The target is a protein annotated as a cytotoxin from an unclassified member of the Desulfobacteraceae; the sequence shown may be only one domain of it. The binder is a nanobody, a single antibody domain that reaches its target mainly through three loops, CDR1, CDR2 and CDR3. Structures and outcomes alike are computed, not measured: the complexes are predicted, and each change is judged by how the modelled interface responds.

Target sequence: MEIKWSRSFEKSLLKFDKNFRDKVRKKLNLFLENKRHPSLRYKKVQAFRHENPPVCEISVDMGIRITLQEFDDHVYLRNIGGHDILP

Starting nanobody: QVQLQESGGGLVQAGGSLRLSCAASGQTSSNITMGWFRQAPGKEREFVALIGWSTGFTYYADSVQGRFTISRDNAETTVYLQMNSLKPEDTAVYYCAASRFPLLDGPDWVDYWGQGTQVTVSS

Modelled complex:
């Protein structure tokens, strides 16, 4: 399973410090291994319900999440941040 | 699987310049973050520079900031490290590195390594 990411995701990720970026890497690895792991709090984002494939989110740390879409051959990382990345 | 091939290493006088190249081949249609690490004799491999896949954002170790410049070609399959104002302390094996994730902050996050190219800076 390959990972692709938006310009917005890359830009936002670089604003976090190294310790937090390490957490992001670990959460992404966990998602690829078992997206249903309880710590990820994997769920659809209702505000984007019209998107295809569905937009889902996973939790990195309290208040910070990653929004993503799952394609047949890759996962697309849309955004990372707090409440402001949701409508 | 990505393969990385470095070139451009050699012997240079202090104050001189070298340009390293790293060609990526294999599964290069995916997003990959590329960068450089180096290892001096008896020391651990250390981060030098990275360039972001999507933004082209560059990030440098403090020890090389202002002297080294990382860049990428239009096809984004080759990454360069322009090394200016070289010091004897820059003597090391330089490794091209790549990650399937957006970041390449330390050796633990590297998915693919090149074989290395020797840079020797004489006083």
């Amino acid at each position: 399973m390959e990972i692709k990411w938006s310009r917005s995701f890359e830009k936002s990720l670089l604003k976090f410090d190294k310790n937090f970026r390490d957490k992001v890497r670990k959460k992404l690895n966990l998602f690829l291994e078992n997206k249903r792991h309880p710590s990820l709090r994997y769920k659809k984002v209702q505000a984007f319900r019209h998107e295809n494939p569905p937009v889902c989110e996973i939790s990195v740390d309290m208040g910070i999440r990653i929004t993503l879409q799952e394609f047949d051959d890759h996962v697309y990382l849309r955004n990372i941040g707090g409440h402001d990345i949701l409508p | 699987q990505v393969q990385l091939q470095e070139s451009g290493g050699g012997l240079v006088q202090a104050g001189g310049s070298l340009r390293l190249s790293c060609a990526a081949s294999g599964q290069t249609s995916s997003n990959i973050t590329m960068g450089w690490f180096r290892q001096a004799p008896g020391k651990e491999r250390e981060f030098v520079a990275l360039i972001g896949w999507s933004t082209g954002f560059t990030y440098y170790a403090d020890s090389v900031q202002g002297r080294f410049t990382i860049s990428r070609d239009n096809a984004e399959t080759t990454v360069y490290l322009q090394m200016n104002s070289l010091k004897p302390e820059d003597t090391a094996v330089y490794y091209c590195a790549a990650s399937r994730f957006p970041l390449l902050d330390g050796p633990d996050w590297v998915d693919y390594w090149g074989q290395g190219t020797q840079v020797t800076v004489s006083s």

Residues are numbered sequentially along each chain, not by an antibody scheme.

In the predicted complex, the nanobody sits across a short strand of the target (E2 to W5) and a helical surface running from R7 to N29. CDR1 lies by the strand, where the binder's S30 hydrogen-bonds to the target's E2 and N31 rests on K4 and W5. CDR2 covers the start of the helical surface, with T55 against R7 and E10 and F57 against L14. CDR3 does the most. Its F101, P102 and L103 cover greasy target residues, including I3, F9, L13 and L28, while D105 and D111 form salt bridges with R21 and R25. W109 lies over D22, R25 and K26. The site therefore mixes oily patches with many charges, most of them positive along the stretch that CDR3 covers.

## W109→Y

This variant replaces one CDR3 aromatic with another, and the modelled interface holds level, so the starting design remains the baseline. W109 hydrogen-bonds to the target's D22 and packs against D22, R25 and K26. Y109 keeps the bond to D22, adds one to the backbone of K18, and packs on R21 and D22, although S99 nearby loses its hydrogen bond to R25. Tyrosine is also aromatic and can hydrogen-bond, which probably explains why it can stand in for tryptophan.

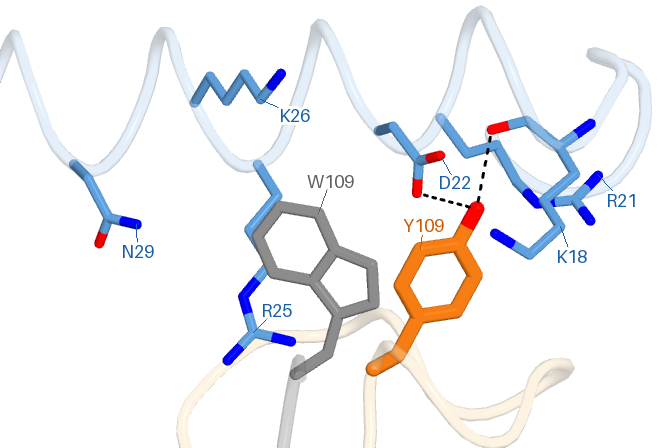
W109→Y, with the old side chain in gray, the new one in orange and target residues including R21, D22 and R25 in blue. Throughout, dashed lines are the polar contacts of just the one model drawn; the text follows the consensus of the predictions, so the two can differ.

## N31→I

In CDR1, isoleucine takes the place of asparagine beside the target's strand. The variant ranks worse, and the baseline stands. N31 packs on K4 and W5 and its side chain hydrogen-bonds to the backbone of W5. The model does not settle on a reliable placement for I31, so its new contacts can't be read. A likely factor is that isoleucine's purely hydrocarbon side chain cannot make that hydrogen bond.

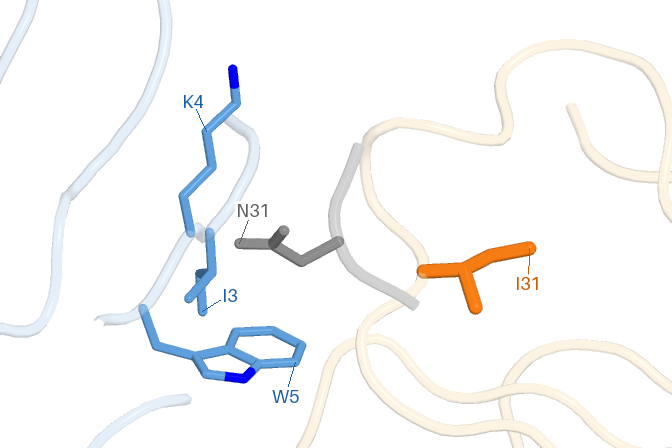
N31→I, with the variant laid onto the earlier design's pose, near the target's I3, K4 and W5.

## S30→R

One position earlier in CDR1, a small polar residue becomes a long, positively charged one. The result is about even with the baseline, which is kept. S30 hydrogen-bonds to the target's E2, whereas R30 finds no lasting partner. S29 next door picks up a hydrogen bond to E2, which may offset the loss. Elsewhere, N31 gives up its bond to the backbone of W5, D105 no longer packs on K18, and the binder's R100 comes near R25, a like charge.

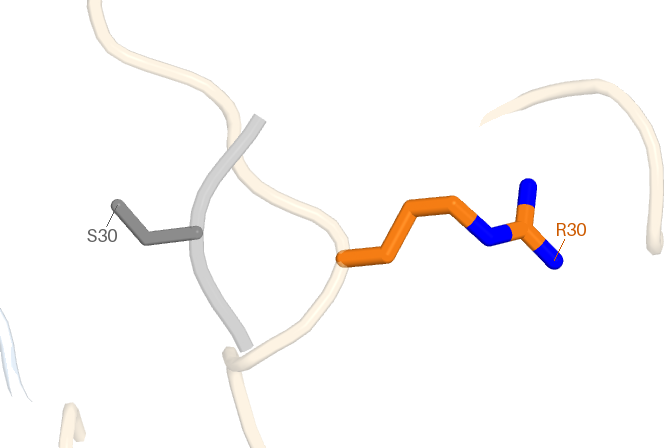
S30→R, with the old binder laid onto the new pose; no target residue is close enough to be drawn.

## P102→W

Here the largest side chain replaces a compact proline in the middle of CDR3. The modelled interface deteriorates, and the replacement is dropped. P102 nestles against three greasy target residues, W5, F9 and L13. No dependable pose emerges for W102, so what it touches is unknown. Tryptophan is certainly greasy enough for this patch, so its bulk is the more likely problem.

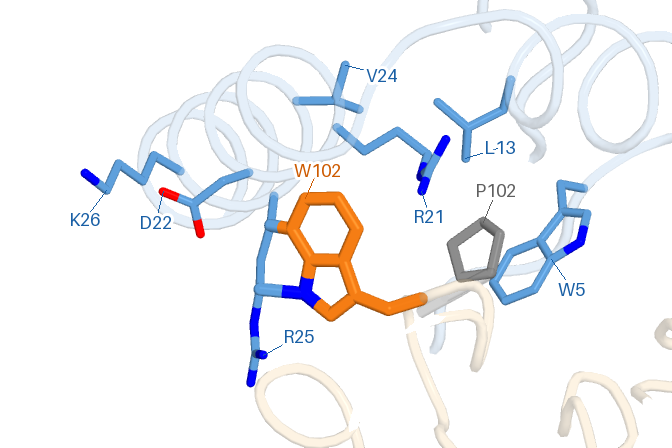
P102→W, with target residues including W5, L13, R21 and R25.

## R100→W

At this CDR3 position, the replacement trades a positive charge for a large aromatic ring. It is expected to hurt, and the baseline is unchanged. R100 only grazes the target's M1, I3 and W5, so there is little contact to lose, and W100 is not placed with confidence. The contacts do not explain the drop.

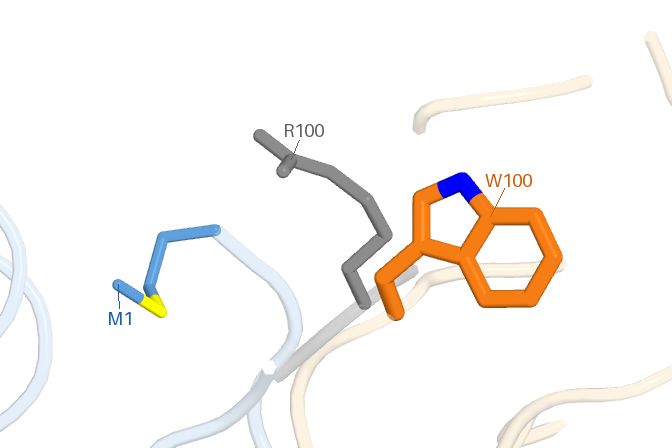
R100→W, beside the target's M1.

## I32→V/P102→A

Two side chains are trimmed together, one in CDR1 and one in CDR3. The pair ranks worse than the baseline and is not carried forward. I32 has only a glancing contact with W5, while P102 packs on W5, F9 and L13. Neither new residue has a trustworthy pose. Alanine offers less surface to the greasy patch than proline does, which may contribute, but with both changes made at once the blame cannot be assigned.

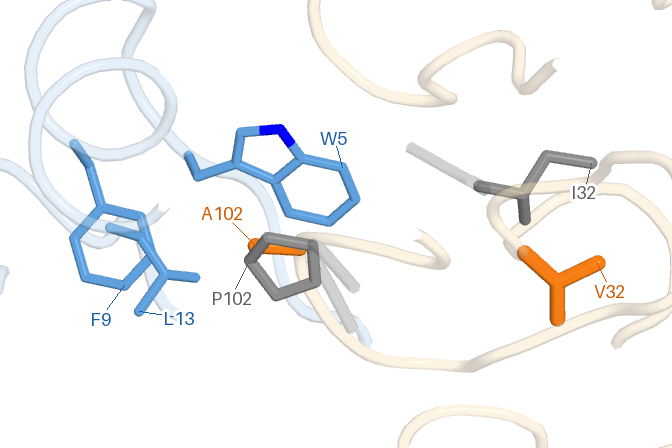
I32→V/P102→A, near the target's W5, F9 and L13.

## S30→N

Back in CDR1, serine gives way to asparagine, which is slightly larger and still polar. There is no real change in rank, and the baseline stays. N30 packs on the target's E2 where S30 hydrogen-bonds to it. Three other contacts vanish: N31's bond to the backbone of W5, S99's bond to R25, and the salt bridge between D111 and R25. Why the result holds level despite these losses is not clear from the contacts.

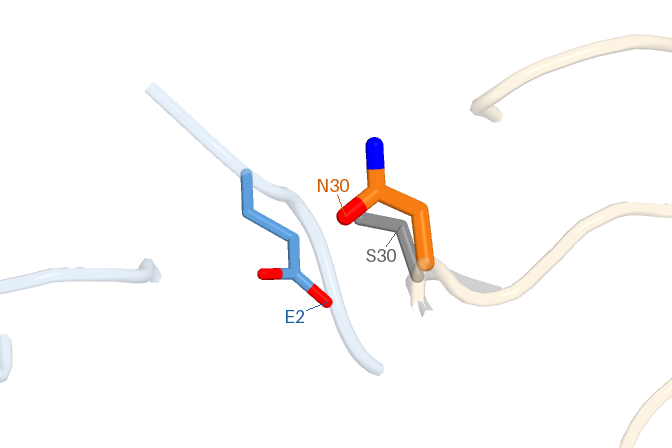
S30→N, beside the target's E2.

## G106→Y

Glycine, which has no side chain to offer, becomes tyrosine in CDR3. The modelled interface improves, and this variant becomes the new baseline. G106 has no steady contact with the target, while Y106 packs on K18. The broad ring probably helps by covering the carbon-rich part of that lysine. CDR2 shifts its contacts too: F57 now packs on R7 and E10 and T55 gains a backbone hydrogen bond to R7, while W53 and S54 lose backbone bonds to that same pair of residues.

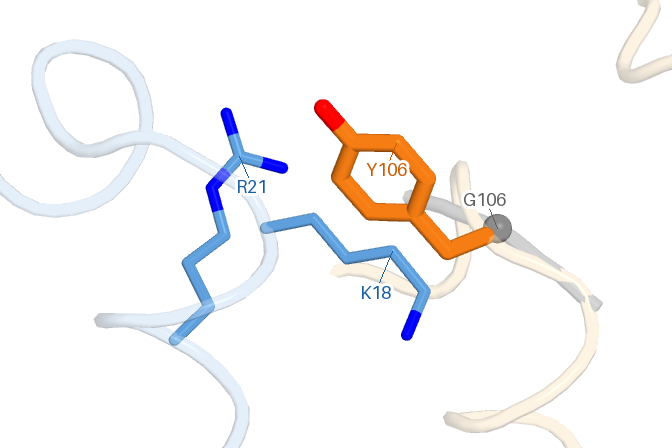
G106→Y, with the old binder laid onto the new pose, near the target's K18 and R21.

## Y59→W/D111→Y

This variant enlarges an aromatic residue in CDR2 and swaps an acid for tyrosine in CDR3. Together the two are predicted to weaken the interface, so the G106→Y design remains the baseline. Y59 packs on the target's L14, but W59 makes only slight contact with L14 and R21. D111 has a salt bridge with R25, and Y111, being uncharged, cannot form one. F57 also loses its packing on R7 and E10, and F101 its packing on R25. The two replacements cannot be judged separately.

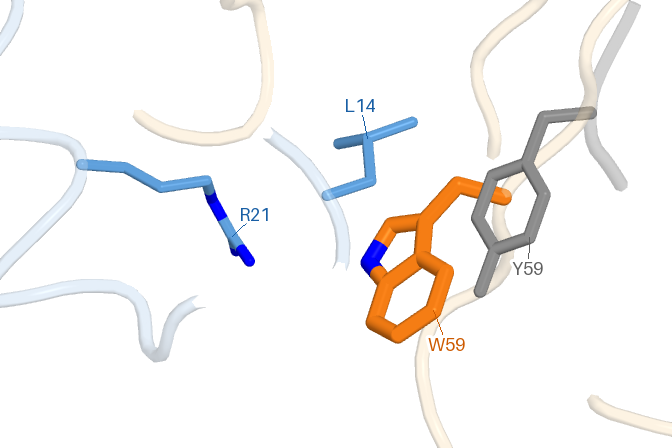
Y59→W, near the target's L14 and R21.

## N31→S

Serine, smaller but still polar, replaces asparagine in CDR1. The variant ranks about the same, and the baseline is kept. N31 packs on both K4 and W5; S31 reaches only K4. The lost contact with W5 seems to cost little, perhaps because serine keeps the position polar, unlike the isoleucine tried earlier.

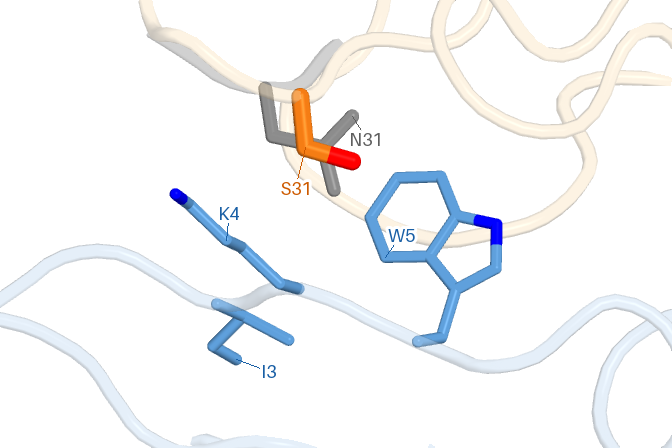
N31→S, near the target's I3, K4 and W5.

## T33→V/D105→M

A polar threonine in CDR1 becomes valine, and an acid in CDR3 becomes methionine. The modelled interface deteriorates badly, and neither change is kept. T33 scarcely meets W5, but D105 holds a salt bridge with the target's R21. Neither replacement settles into a clear pose. Methionine has no charge to pair with arginine, a plausible source of much of the damage, though this variant alone cannot separate the two changes.

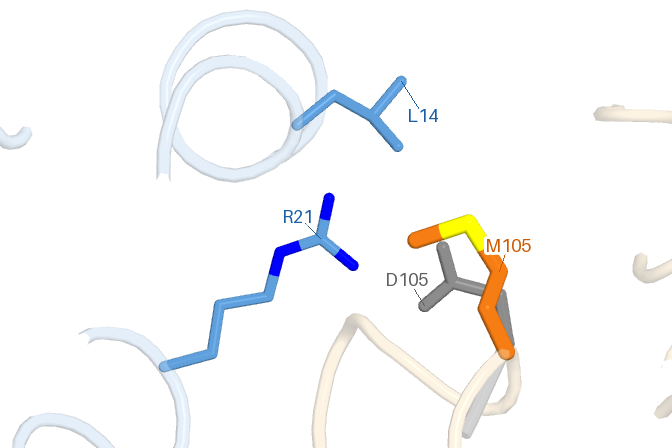
D105→M, with the variant laid onto the earlier design's pose, near the target's L14 and R21.

## D105→N

Now D105 changes alone, to asparagine, which is nearly the same size but uncharged. The variant ranks worse, and the baseline is retained. The salt bridge to R21 disappears, leaving N105 with a passing touch on that arginine; S29 gains packing on E2. Because size barely changes, the missing negative charge is the likeliest reason for the loss.

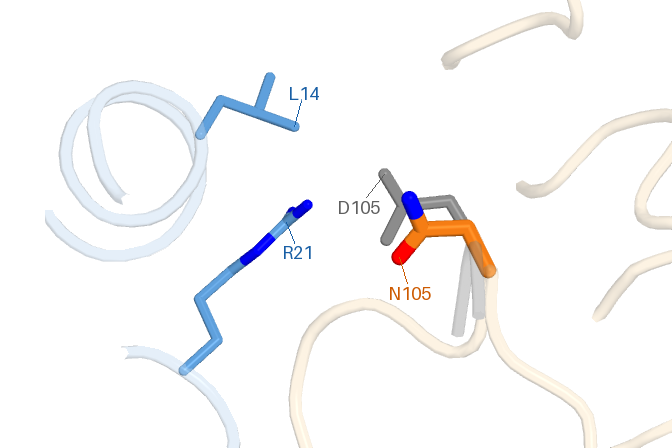
D105→N, near the target's L14 and R21.

## G52→S

In CDR2, glycine gains a small hydroxyl-bearing side chain. The outcome is level, so the baseline does not move. G52 merely brushes E10, whereas S52 hydrogen-bonds to both W5 and E10. Against that, T55 stops packing on R7, which may offset some of the gain.

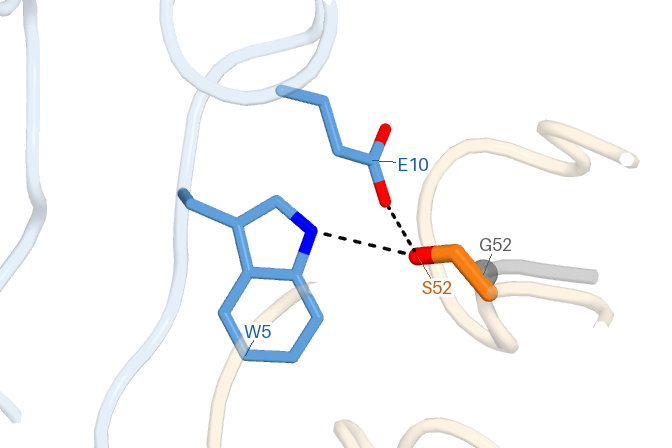
G52→S, near the target's W5 and E10.

## L103→N/W109→I

Two large CDR3 side chains change character: greasy leucine becomes polar asparagine, and aromatic tryptophan becomes isoleucine. The variant ranks far worse, and the baseline stands. L103 packs on L13, L14 and R21, but N103 keeps only L13. W109 loses its hydrogen bonds to D22 and R25 and its packing on R21, so I109 is left with R25 alone. T55's packing on R7 and D111's salt bridge with R25 go as well. Lost greasy surface and lost hydrogen bonding both probably matter, in unknown shares.

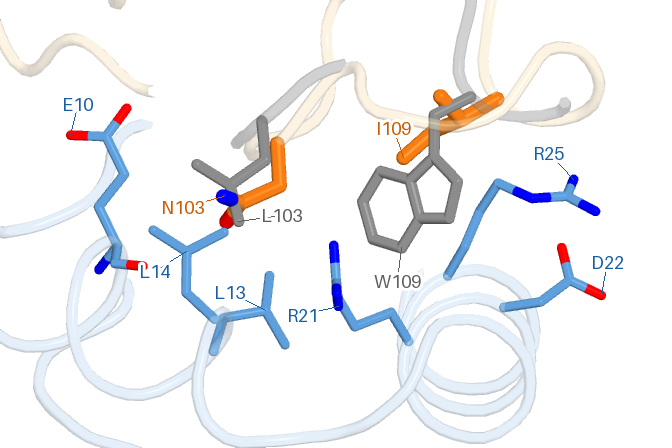
L103→N/W109→I, with target residues including L13, L14, R21, D22 and R25.

## N31→T/Y106→E

Threonine enters CDR1 while the tyrosine at 106 becomes an acid. The pair is expected to hurt, and the baseline is unchanged. Locally the contacts look richer: T31 hydrogen-bonds to E2 through both backbone and side chain and packs on I3, K4 and W5, while E106 still packs on K18 and adds a salt bridge to it. W109, however, loses its hydrogen bond to D22. These contacts do not account for the poorer rank, a reminder that more contacts need not mean a better predicted interface.

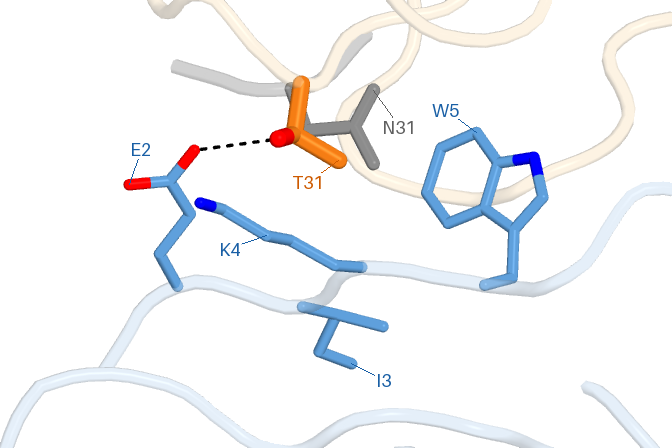
N31→T, near the target's E2, I3, K4 and W5.

## S99→N

At the start of the CDR3 contact region, serine is replaced by the somewhat larger asparagine. The variant ranks better and becomes the new baseline. Its contacts hardly show why: both S99 and N99 only skim the target's R25, and W109 loses a backbone hydrogen bond to that residue. The gain is best noted as unexplained.

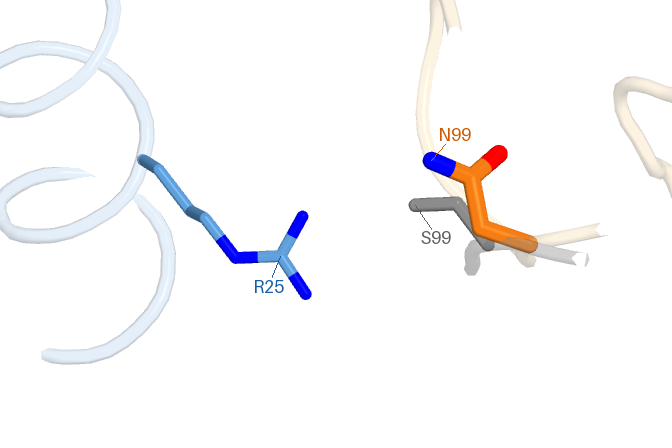
S99→N, beside the target's R25.

## G52→S/W109→Y

Two replacements seen earlier, each level when made alone on an earlier baseline, are now combined. The modelled interface improves, and the pair is carried forward. S52 again hydrogen-bonds to W5 and E10, where G52 just meets E10. Y109 keeps the hydrogen bond to D22 and packs on K18 and R25, where W109 packs on R21; Y106 now covers R21 as well as K18. The added polar contacts and broader aromatic cover may both help, but the credit belongs to the pair.

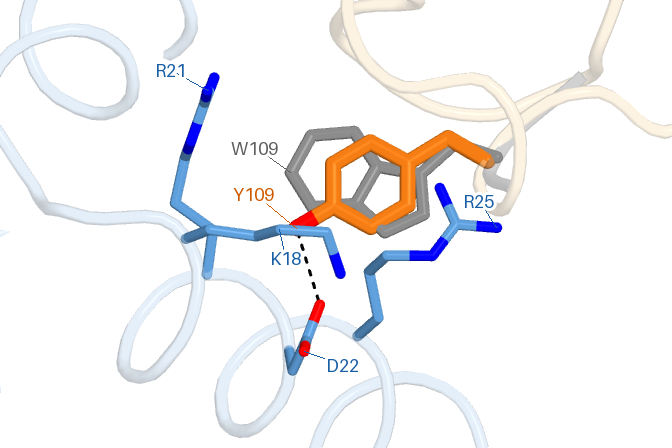
W109→Y, near the target's K18, R21, D22 and R25.

## The final design

The best design is the last baseline, which carries G52→S, S99→N, G106→Y and W109→Y. It ranks far better than the starting nanobody, and its predicted interface is confident.

Final nanobody: QVQLQESGGGLVQAGGSLRLSCAASGQTSSNITMGWFRQAPGKEREFVALISWSTGFTYYADSVQGRFTISRDNAETTVYLQMNSLKPEDTAVYYCAANRFPLLDYPDYVDYWGQGTQVTVSS

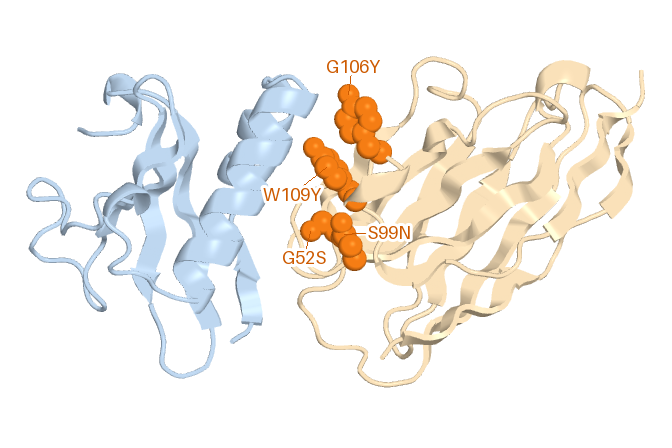
The whole final complex, with the target in pale blue, the binder in pale orange and the side chains that differ from the start as orange spheres.

## What this target wants from a binder

The predictions favor a CDR3 that combines greasy, aromatic and acidic side chains. F101, P102 and L103 cover the target's oily residues. Proline at 102 looks preferable to tryptophan; alanine there, and asparagine at 103, appear only in losing pairs, so the case against them is less certain. An acid at 105 is the clearest charge requirement, since asparagine alone loses the salt bridge to R21 and ranks worse.

At 109, an aromatic that can hydrogen-bond to D22 is favored, and either tryptophan or tyrosine serves. At 106, tyrosine over K18 beats glycine, while glutamate fares worse in a pair despite its salt bridge. Asparagine at 99 helps for reasons the contacts don't show.

CDR1 and CDR2 play supporting roles. Position 31 appears to want a polar residue: asparagine and serine rank alike, isoleucine ranks worse, and threonine's part in a losing pair is unclear. Position 30 tolerates serine, asparagine or arginine. Serine at 52 brings hydrogen bonds to W5 and E10, with a gain seen only alongside W109→Y.

The main things to avoid are removing the negative charge facing R21, forcing tryptophan in at 100 or 102, and putting a purely greasy side chain at 31. Changing Y59 and D111 together also looks unwise, though which of them matters remains open.